The starting design was a 120-residue nanobody directed at a ComF family protein from Ezakiella. Both chains are numbered sequentially, with no antibody numbering scheme.

Target: MQGNCPICKRGKGLVCDQCFSEFKRNDAQVKLKYVDQTITPFTYDGILKDIMLDFKFGKNYAWGKILGQVLYRALAEEDFDFKSYDLVTFIPSDFIRMAKRGFNQAELMAKSFAECAGLDCRATMRRTKLQKESHKATGKVRENIDHKFKAKESGLKGAKRVIIIDDIITTGRTISEAGKCIKLATNAEVLALALLGDYK

Starting design: DVQLVESGGGLVQPGGSLRLSCAASGDTISNYLMGWYRQAPGKQRELVATISSVGFTNYADSVKGRFTISRDNAKNTVYLQMNSLRPEDTAVYYCNAIKPLPRGETVEYWGQGTLVTVSS

A model of the two together, with the target as the first chain:
């Protein structure tokens, strides 16, 4: 017996058909360096924006499985050829973020997505620098300081077509650098895949 | 700039109850992710509870079933109802706000804290 939809609390399934149909679709086509294709099925808006904030900062671990399944469903509805890919991987967390959050949002979504798609999911890279924070008397402001990665060659052995998952793509700098890392290590074809795109 | 002011802390016996309030000023918090954290002497600050702008809640395992977070956007205020208090709940309790910004960016704000002491 399935529980109620975690969004509306009334529909059936993990995310019911009604709630899924109300997610705002992203029609933007984005070309990013060092990736062969970019897919972001939804915009960073509405209820998905609130869910993502809760996932990342409310430490609501349960969203990882749910959002990975939502991402799979979005691609499946477009007849995406999952079987043409060898490997799902994800944007790694740094040491400081892992210590504060306790888990990697992209990893949780990627594992759930890969499970639905019948694909292997492996860590394939690590970050090479630590993220910095700055403080004010009454507030904290987060700073973006580095997007460089180092390949974990054992995770990439034999992979020819790779999906890199992140939770949101904005400028694309992070996922482009990850794509570069993979292409230098194995010269694989790379799909950049994120649940949300915010390209304005 | 957002300021968060906690109130409602104090001394209470084990098994007792307290209700903490966090009044926000400088901006409307209706779109913010709000939370309560606590820090006991000699320990790291830990998450207690969060509430999203749409009412999704999350609780630390140690407080599930005993604490309830709520928000009143009309009063720009967040609450933590603490029931069945235990000595290990003794800590300074801090209000936290995460303001969403465009392009997935955020700003984080902290209150100054309110002391809760659970002792017989």
């Amino acid at each position: 017996m399935q529980g109620n939809c975690p969004i509306c609390k009334r529909g059936k399934g993990l995310v019911c058909d009604q709630c899924f149909s109300e997610f705002k679709r992203n029609d933007a086509q984005v070309k990013l360096k060092y990736v062969d294709q970019t897919i972001t099925p939804f915009t960073y808006d509405g209820i998905l924006k609130d869910i993502m904030l809760d996932f990342k900062f409310g430490k609501n671990y349960a969203w990882g499985k749910i959002l990975g399944q939502v991402l799979y469903r979005a691609l499946a509805e477009e007849d995406f050829d999952f079987k043409s890919y060898d490997l799902v991987t994800f944007i790694p967390s740094d040491f400081i973020r892992m210590a504060k959050r306790g888990f990697n949002q992209a990893e949780l979504m990627a594992k759930s997505f890969a499970e639905c798609a019948g694909l292997d999911c492996r860590a394939t890279m690590r970050r090479t620098k630590l993220q910095k924070e700055s403080h004010k008397a009454t507030g904290k402001v987060r700073e973006n300081i580095d997007h460089k990665f180092k390949a974990k060659e054992s995770g990439l052995k034999g992979a020819k077509r790779v999906i890199i998952i992140d939770d949101i793509i904005t400028t694309g700098r992070t996922i482009s650098e990850a794509g570069k890392c993979i292409k230098l290590a194995t010269n694989a074809e790379v799909l950049a895949l994120a649940l949300l795109g915010d390209y304005k | 700039d957002v300021q968060l002011v906690e109130s409602g802390g104090g001394l209470v016996q084990p098994g007792g109850s307290l209700r903490l309030s966090c009044a926000a000023s400088g901006d409307t918090i209706s779109n913010y992710l709000m939370g309560w954290y606590r820090q006991a002497p000699g320990k790291q600050r830990e998450l207690v509870a969060t509430i999203s702008s749409v009412g999704f809640t999350n609780y630390a395992d140690s407080v599930k079933g005993r604490f309830t977070i709520s928000r009143d956007n009309a009063k720009n205020t967040v609450y933590l109802q603490m029931n069945s208090l235990r000595p290990e709940d003794t800590a300074v309790y801090y209000c936290n706000a995460i303001k969403p910004l465009p392009r997935g960016e955020t700003v984080e704000y902290w209150g100054q804290g309110t002391l809760v002491t659970v002792s017989s």

The nanobody lay across a helical stretch of the target. In CDR2, F56 rested among target I7, I47, I51 and W63, while S53 and N58 supplied hydrogen bonds. Binder L33, I98 and T106 gathered around target F57, and CDR3 reached the target loops bearing T170 and D198. All structures and outcomes described here are unverified computational predictions, not measurements. Each set of binder replacements was made in the best design so far, called the working design.

The first design carried S53A, at a CDR2 serine that hydrogen-bonded to target D50. The predicted consequence was improved binding, and S53A was carried forward. A53 bonded to D50 through its backbone, and binder L33 gained contact with target D54, although binder T50 lost a hydrogen bond to target G58. The hydroxyl was apparently dispensable, and the smaller side chain may have let the loop settle more favorably.

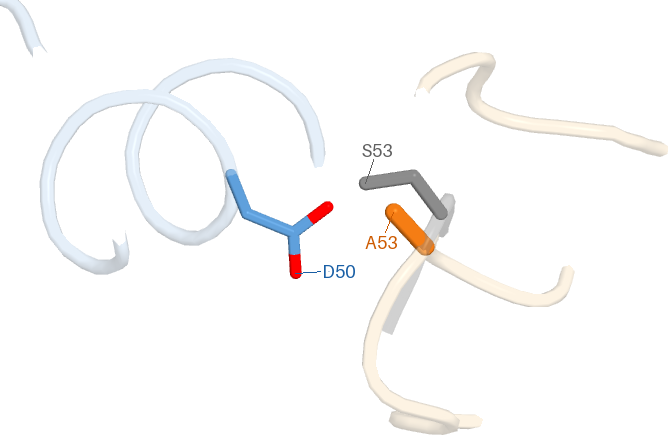
S53A beside target D50, with the old side chain in gray, the new one in orange and target residues in blue. Dashes in these pictures mark polar contacts in a single prediction; the description keeps to bonds found in a majority of the models.

R103L replaced a CDR3 arginine that lay against target T170 and bonded through its backbone to target D198. Compared with the working design, it was predicted to reduce affinity and was set aside. Leucine kept both interactions and also leaned on D198, so the contacts did not explain the loss. Removing a positive charge near that aspartate may have mattered in this background.

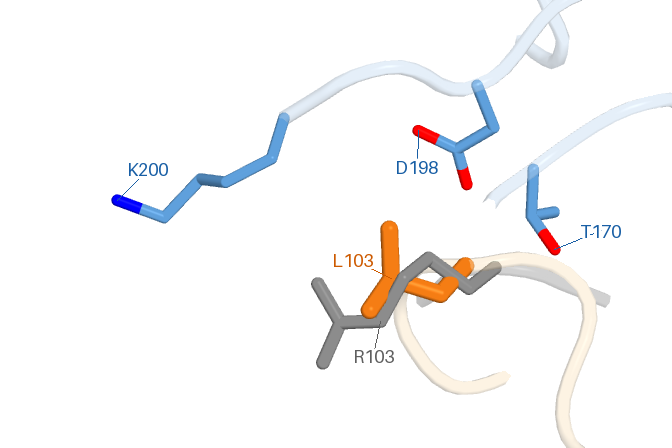
R103L with target T170, D198 and K200.

F56Y/R103T/Y109I altered the phenylalanine in the target's hydrophobic patch, the arginine at target T170 and D198, and a tyrosine that grazed target T138. Introduced together, they produced a large loss in predicted binding, and the nanobody could not be placed reliably. A hydroxyl at position 56 might be poorly accommodated among nonpolar side chains, but its effect was not isolated.

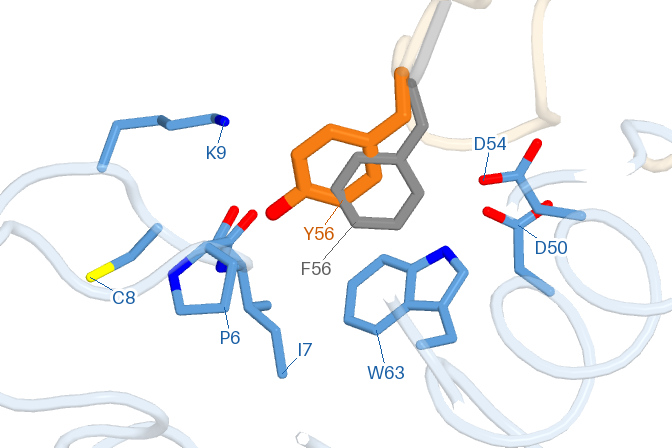
F56Y laid onto the earlier design's pose, near target I7, D50, D54 and W63.

F56N/G104F/Y109F changed the same phenylalanine and tyrosine, along with a glycine at the edge of target Y44, I168 and D198. These replacements seemed to leave modelled affinity far lower, with no dependable binding mode. Asparagine would offer little to the isoleucines and tryptophan of the patch, and a ring at position 104 might also have been hard to fit.

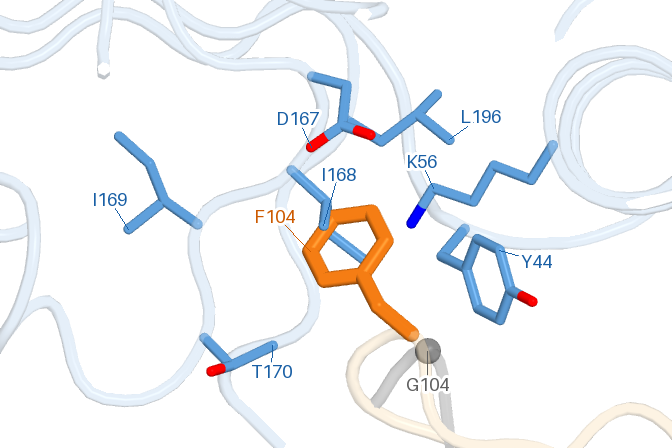
G104F laid onto the earlier design's pose, near target Y44, K56, I168 and T170.

In S52G/P100N/L101Y, the original serine hydrogen-bonded to target D50, the proline rested on target K49 and L53, and the leucine skimmed target Y44. This variant performed far worse than the working design in the predictions, and its position on the target was uncertain. Adding glycine and removing proline could have loosened both CDR2 and CDR3, besides sacrificing the serine's hydroxyl.

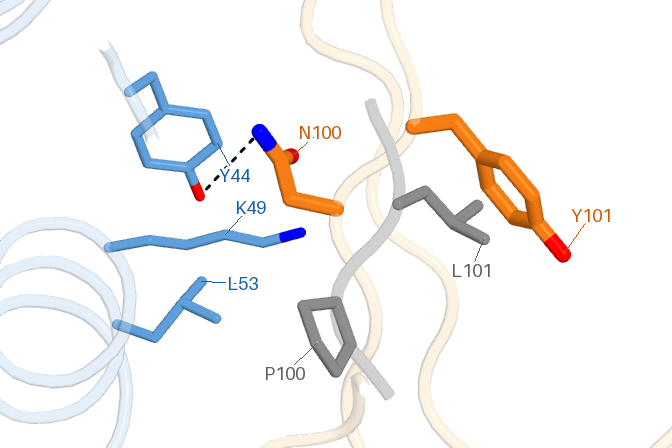
P100N and L101Y with target Y44, K49 and L53.

V54K/G104K/T106V involved a valine against target I47 and D50, the glycine near target Y44, and a threonine against target F57. Modelled in complex, the variant appeared to be a stronger binder and became the working design. K54 kept the valine's contacts and added a backbone hydrogen bond to D50. K104 reached target Y44, I168 and T170, though it came close to the like charge of target K56. V106 touched both F57 and target V141, pairing backbone to backbone with the latter. Valine plausibly suited these nonpolar neighbors, but the comparison could not apportion credit.

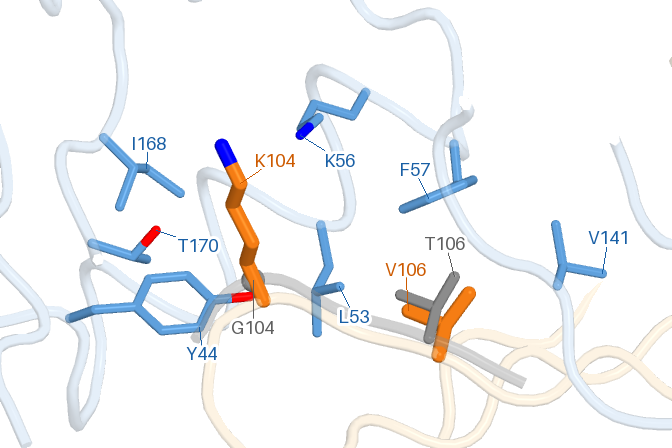
T106V and G104K with target Y44, K56, F57, V141, I168 and T170.

K54A/R103L/K104G removed the lysine at target I47 and D50, the arginine then bonded to target D198 and K200, and the lysine at target Y44, I168 and T170. The predicted consequence was that binding held, and the working design stayed. A54 kept the backbone bond to D50, L103 met T170 and D198, and G104 made only glancing contact. None of these positive charges seemed essential here, although opposing effects could have cancelled.

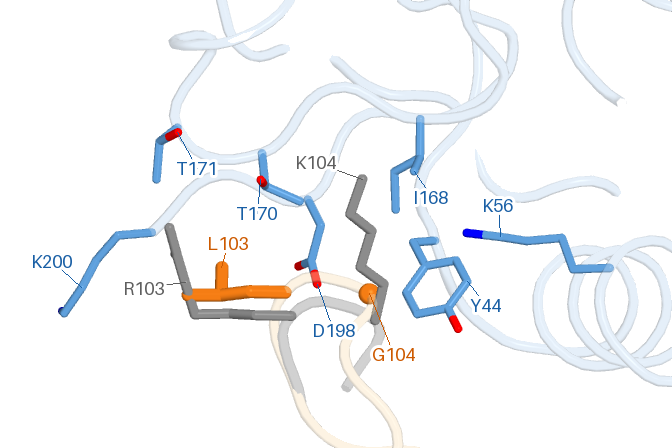
K104G and R103L with target Y44, K56, T170, D198 and K200.

A53S/P100L/L101Y changed the alanine bonded to target D50, the proline on target K49 and L53, and a leucine now brushing target K49 and K140. Relative to the working design, it was predicted to reduce affinity sharply, and no trustworthy complex emerged. Reversing the favorable S53A probably contributed. This was also another poor result from losing P100 while adding Y101, two changes that were never separated.

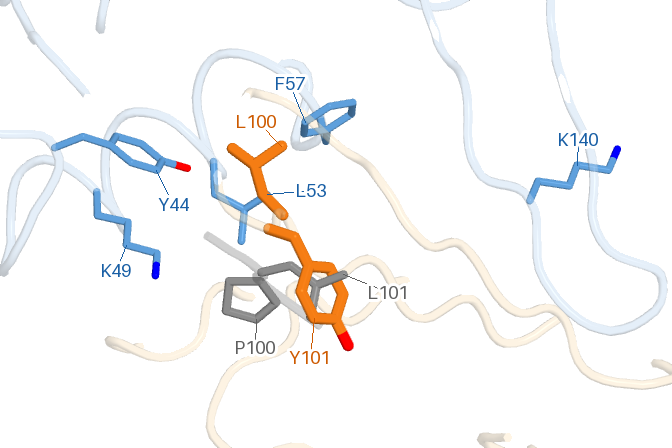
P100L and L101Y with target Y44, K49, L53, F57 and K140.

L33F/F56I/V106K replaced the leucine on target D54 and F57, the phenylalanine in the hydrophobic patch, and the valine on target F57 and V141. In the working design, they produced a large loss in computed binding. F33 added contact with target L53, but I56 no longer reached target I7 or I47, shifting toward D50 and D54. K106 kept its backbone bond to V141 without resting against it, and binder N58 lost a hydrogen bond to target K59. Poorer filling of the patch was one plausible cause.

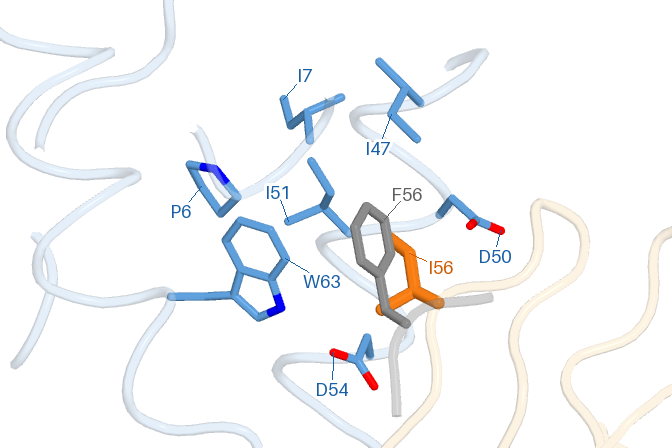
F56I with target I7, I47, D50, I51, D54 and W63.

V107A shortened a CDR3 valine that lay against target K140. It seemed to leave predicted affinity where it was and was not retained at this point. Alanine only brushed target G139 and K140, while binder Y109 gained contact with G139. The valine's contact with a flexible lysine was probably worth little.

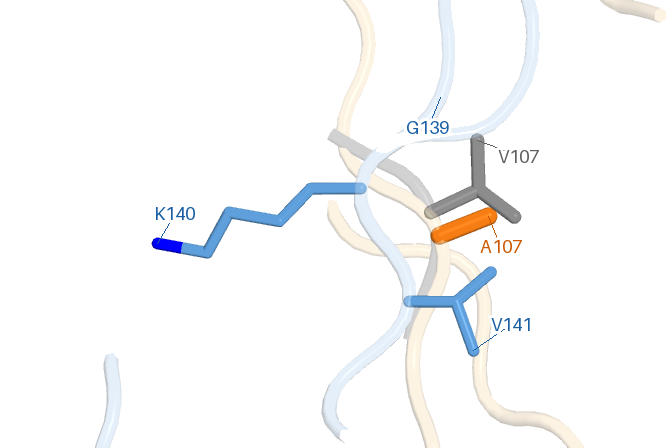
V107A with target G139, K140 and V141.

F56M/I98T/V107L altered the phenylalanine in the patch, an isoleucine on target F57, and the valine on target K140. Against the target, this variant was predicted to perform far worse than the working design. M56 kept target I47, I51 and W63 but lost I7, and T98 scarcely reached F57. L107 stayed on K140, while binder N58 again lost its bond to target K59. Thinner hydrophobic contact at two central sites likely accounted for the decline.

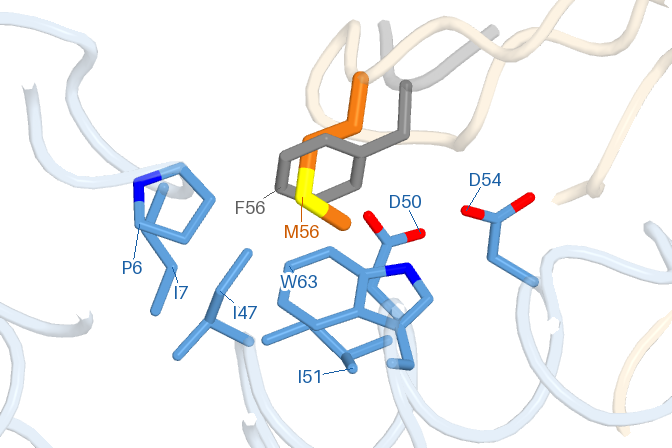
F56M with target I7, I47, D50, I51 and W63.

I98S/K104N/E108L changed the isoleucine on target F57, the lysine beside target Y44, and a glutamate that touched target V141 and paired with the backbone of target G139. The modelled variant appeared to be a much weaker binder, with no reliable placement. A small, polar serine would cover F57 poorly, although the other replacements may have shared responsibility.

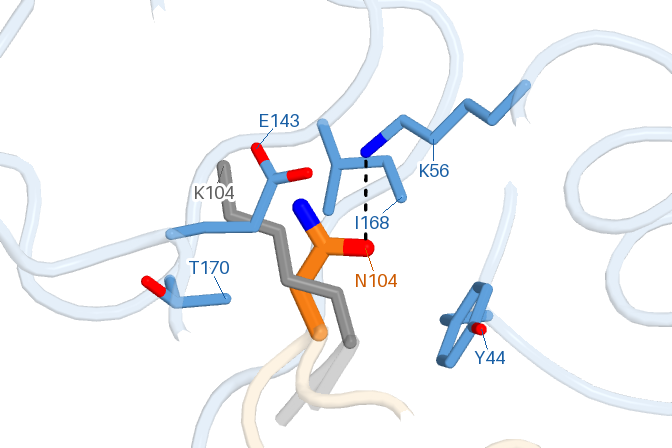
K104N with target Y44, K56, E143, I168 and T170.

A53Y/P102Y/V106L enlarged the alanine at target D50, a proline just reaching target D198, and the valine on target F57 and V141. The predicted consequence was far weaker binding, and the arrangement of the complex was left in doubt. Added bulk may have crowded the interface, particularly where the backbone at position 53 approached D50.

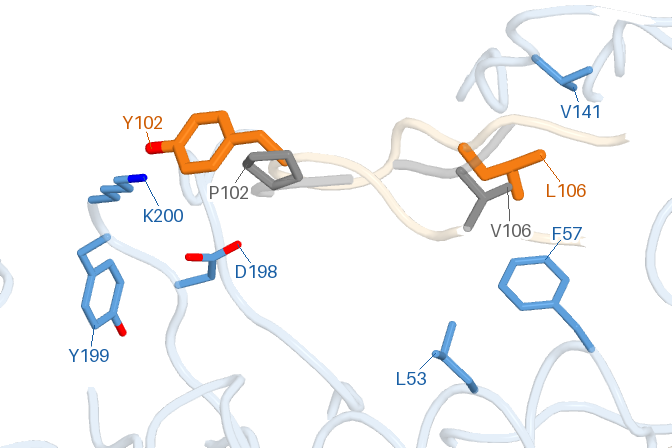
V106L and P102Y with target L53, F57, V141, D198 and K200.

K104G alone removed the lysine that contacted target Y44, I168 and T170 near target K56. Compared with the working design, it was predicted to preserve affinity and was not adopted on its own. Glycine merely skirted target Y44 and D198. The lysine's contacts may have been offset by repulsion from K56, suggesting that the earlier gain from V54K/G104K/T106V came from position 54, position 106 or both.

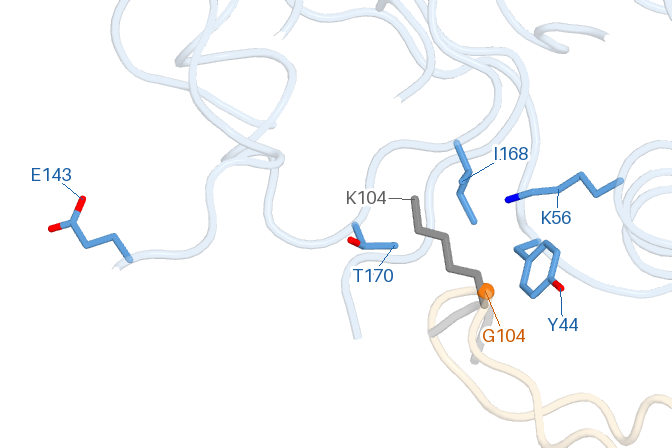
K104G with target Y44, K56, E143, I168 and T170.

L33F/K104G/V107A combined changes to the leucine on target D54 and F57, the lysine beside target Y44, and the valine on target K140. Introduced into the working design, they produced a gain in predicted binding, and all were carried forward. F33 spanned target L53, D54, F57 and G58, while G104 and A107 made only light contact. Binder N58 exchanged its bonds to the backbone of target G58 and K59 for bonds to target D54 and N60. Because K104G and V107A had each been neutral alone, the broader aromatic surface of F33 was the likeliest source of the gain, though it was never tested singly. Its earlier poor showing probably reflected the accompanying F56I and V106K.

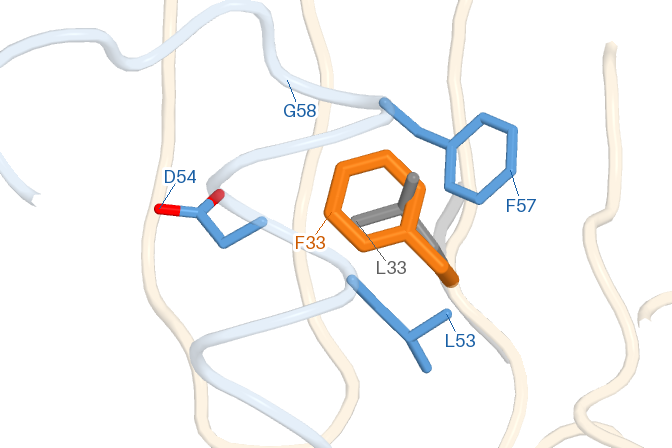
L33F with target L53, D54, F57 and G58.

F33I/S52K/V106E replaced that new phenylalanine, the serine bonded to target D50, and the valine on target F57. These changes seemed to leave predicted affinity much lower, without a credible binding mode. Losing the ring and placing a carboxylate beside F57 could both have disrupted the nonpolar cluster, and lysine may have been too long for the serine's place.

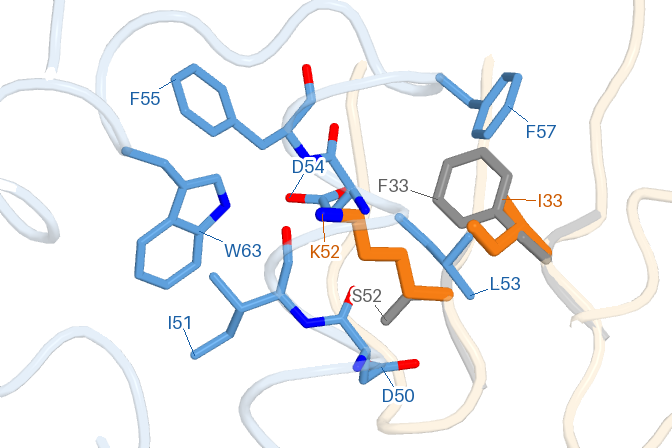
F33I and S52K laid onto the earlier design's pose, near target D50, L53, D54 and F57.

I98W enlarged the CDR3 isoleucine that rested on target F57. The variant performed far worse than the working design in the predictions and could not be positioned with confidence. As the only replacement, it showed that hydrophobicity alone was insufficient here. Tryptophan was probably too large for a site shared with binder F33 and V106.

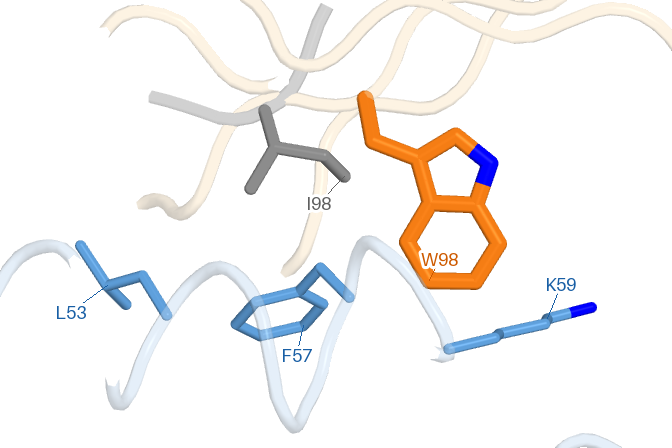
I98W with target L53, F57 and K59.

The best design overall was thus the one obtained with L33F/K104G/V107A. It differed from the start by L33F/S53A/V54K/T106V/V107A, formed a confidently modelled interface, and was predicted to bind far better.

Final design: DVQLVESGGGLVQPGGSLRLSCAASGDTISNYFMGWYRQAPGKQRELVATISAKGFTNYADSVKGRFTISRDNAKNTVYLQMNSLRPEDTAVYYCNAIKPLPRGEVAEYWGQGTLVTVSS

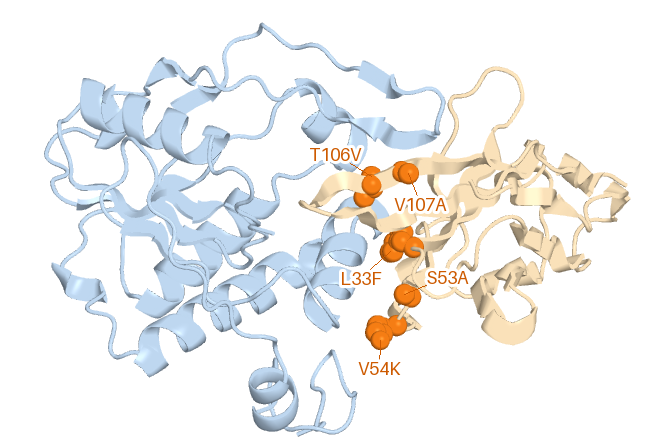
The final complex, with the target in pale blue, the binder in pale orange and side chains that differ from the start as orange spheres.

Overall, the predictions favored well-fitted nonpolar side chains at two sites on the target. The patch formed by target I7, I47, I51 and W63 was best served by binder F56, and every design that replaced it fared far worse, although each carried other changes. Around target F57, the preferred set was phenylalanine at binder position 33, isoleucine at 98 and valine at 106, with P100 on nearby target K49 and L53.

Polar contacts complemented these sites. Target D50 was met by the hydroxyl of binder S52 and the backbones of A53 and K54, with alanine preferred to serine at position 53. Binder N58 bonded to target D54 and N60, and R103 was the safer choice beside target T170 and D198, though its value depended on context. Positions 104 and 107 needed no more than glycine and alanine. The predictions argued most directly against tryptophan at 98 and, through combined replacements, against small polar residues there, charge at 106, bulk at 52 or 53, and changing P100 and L101 together.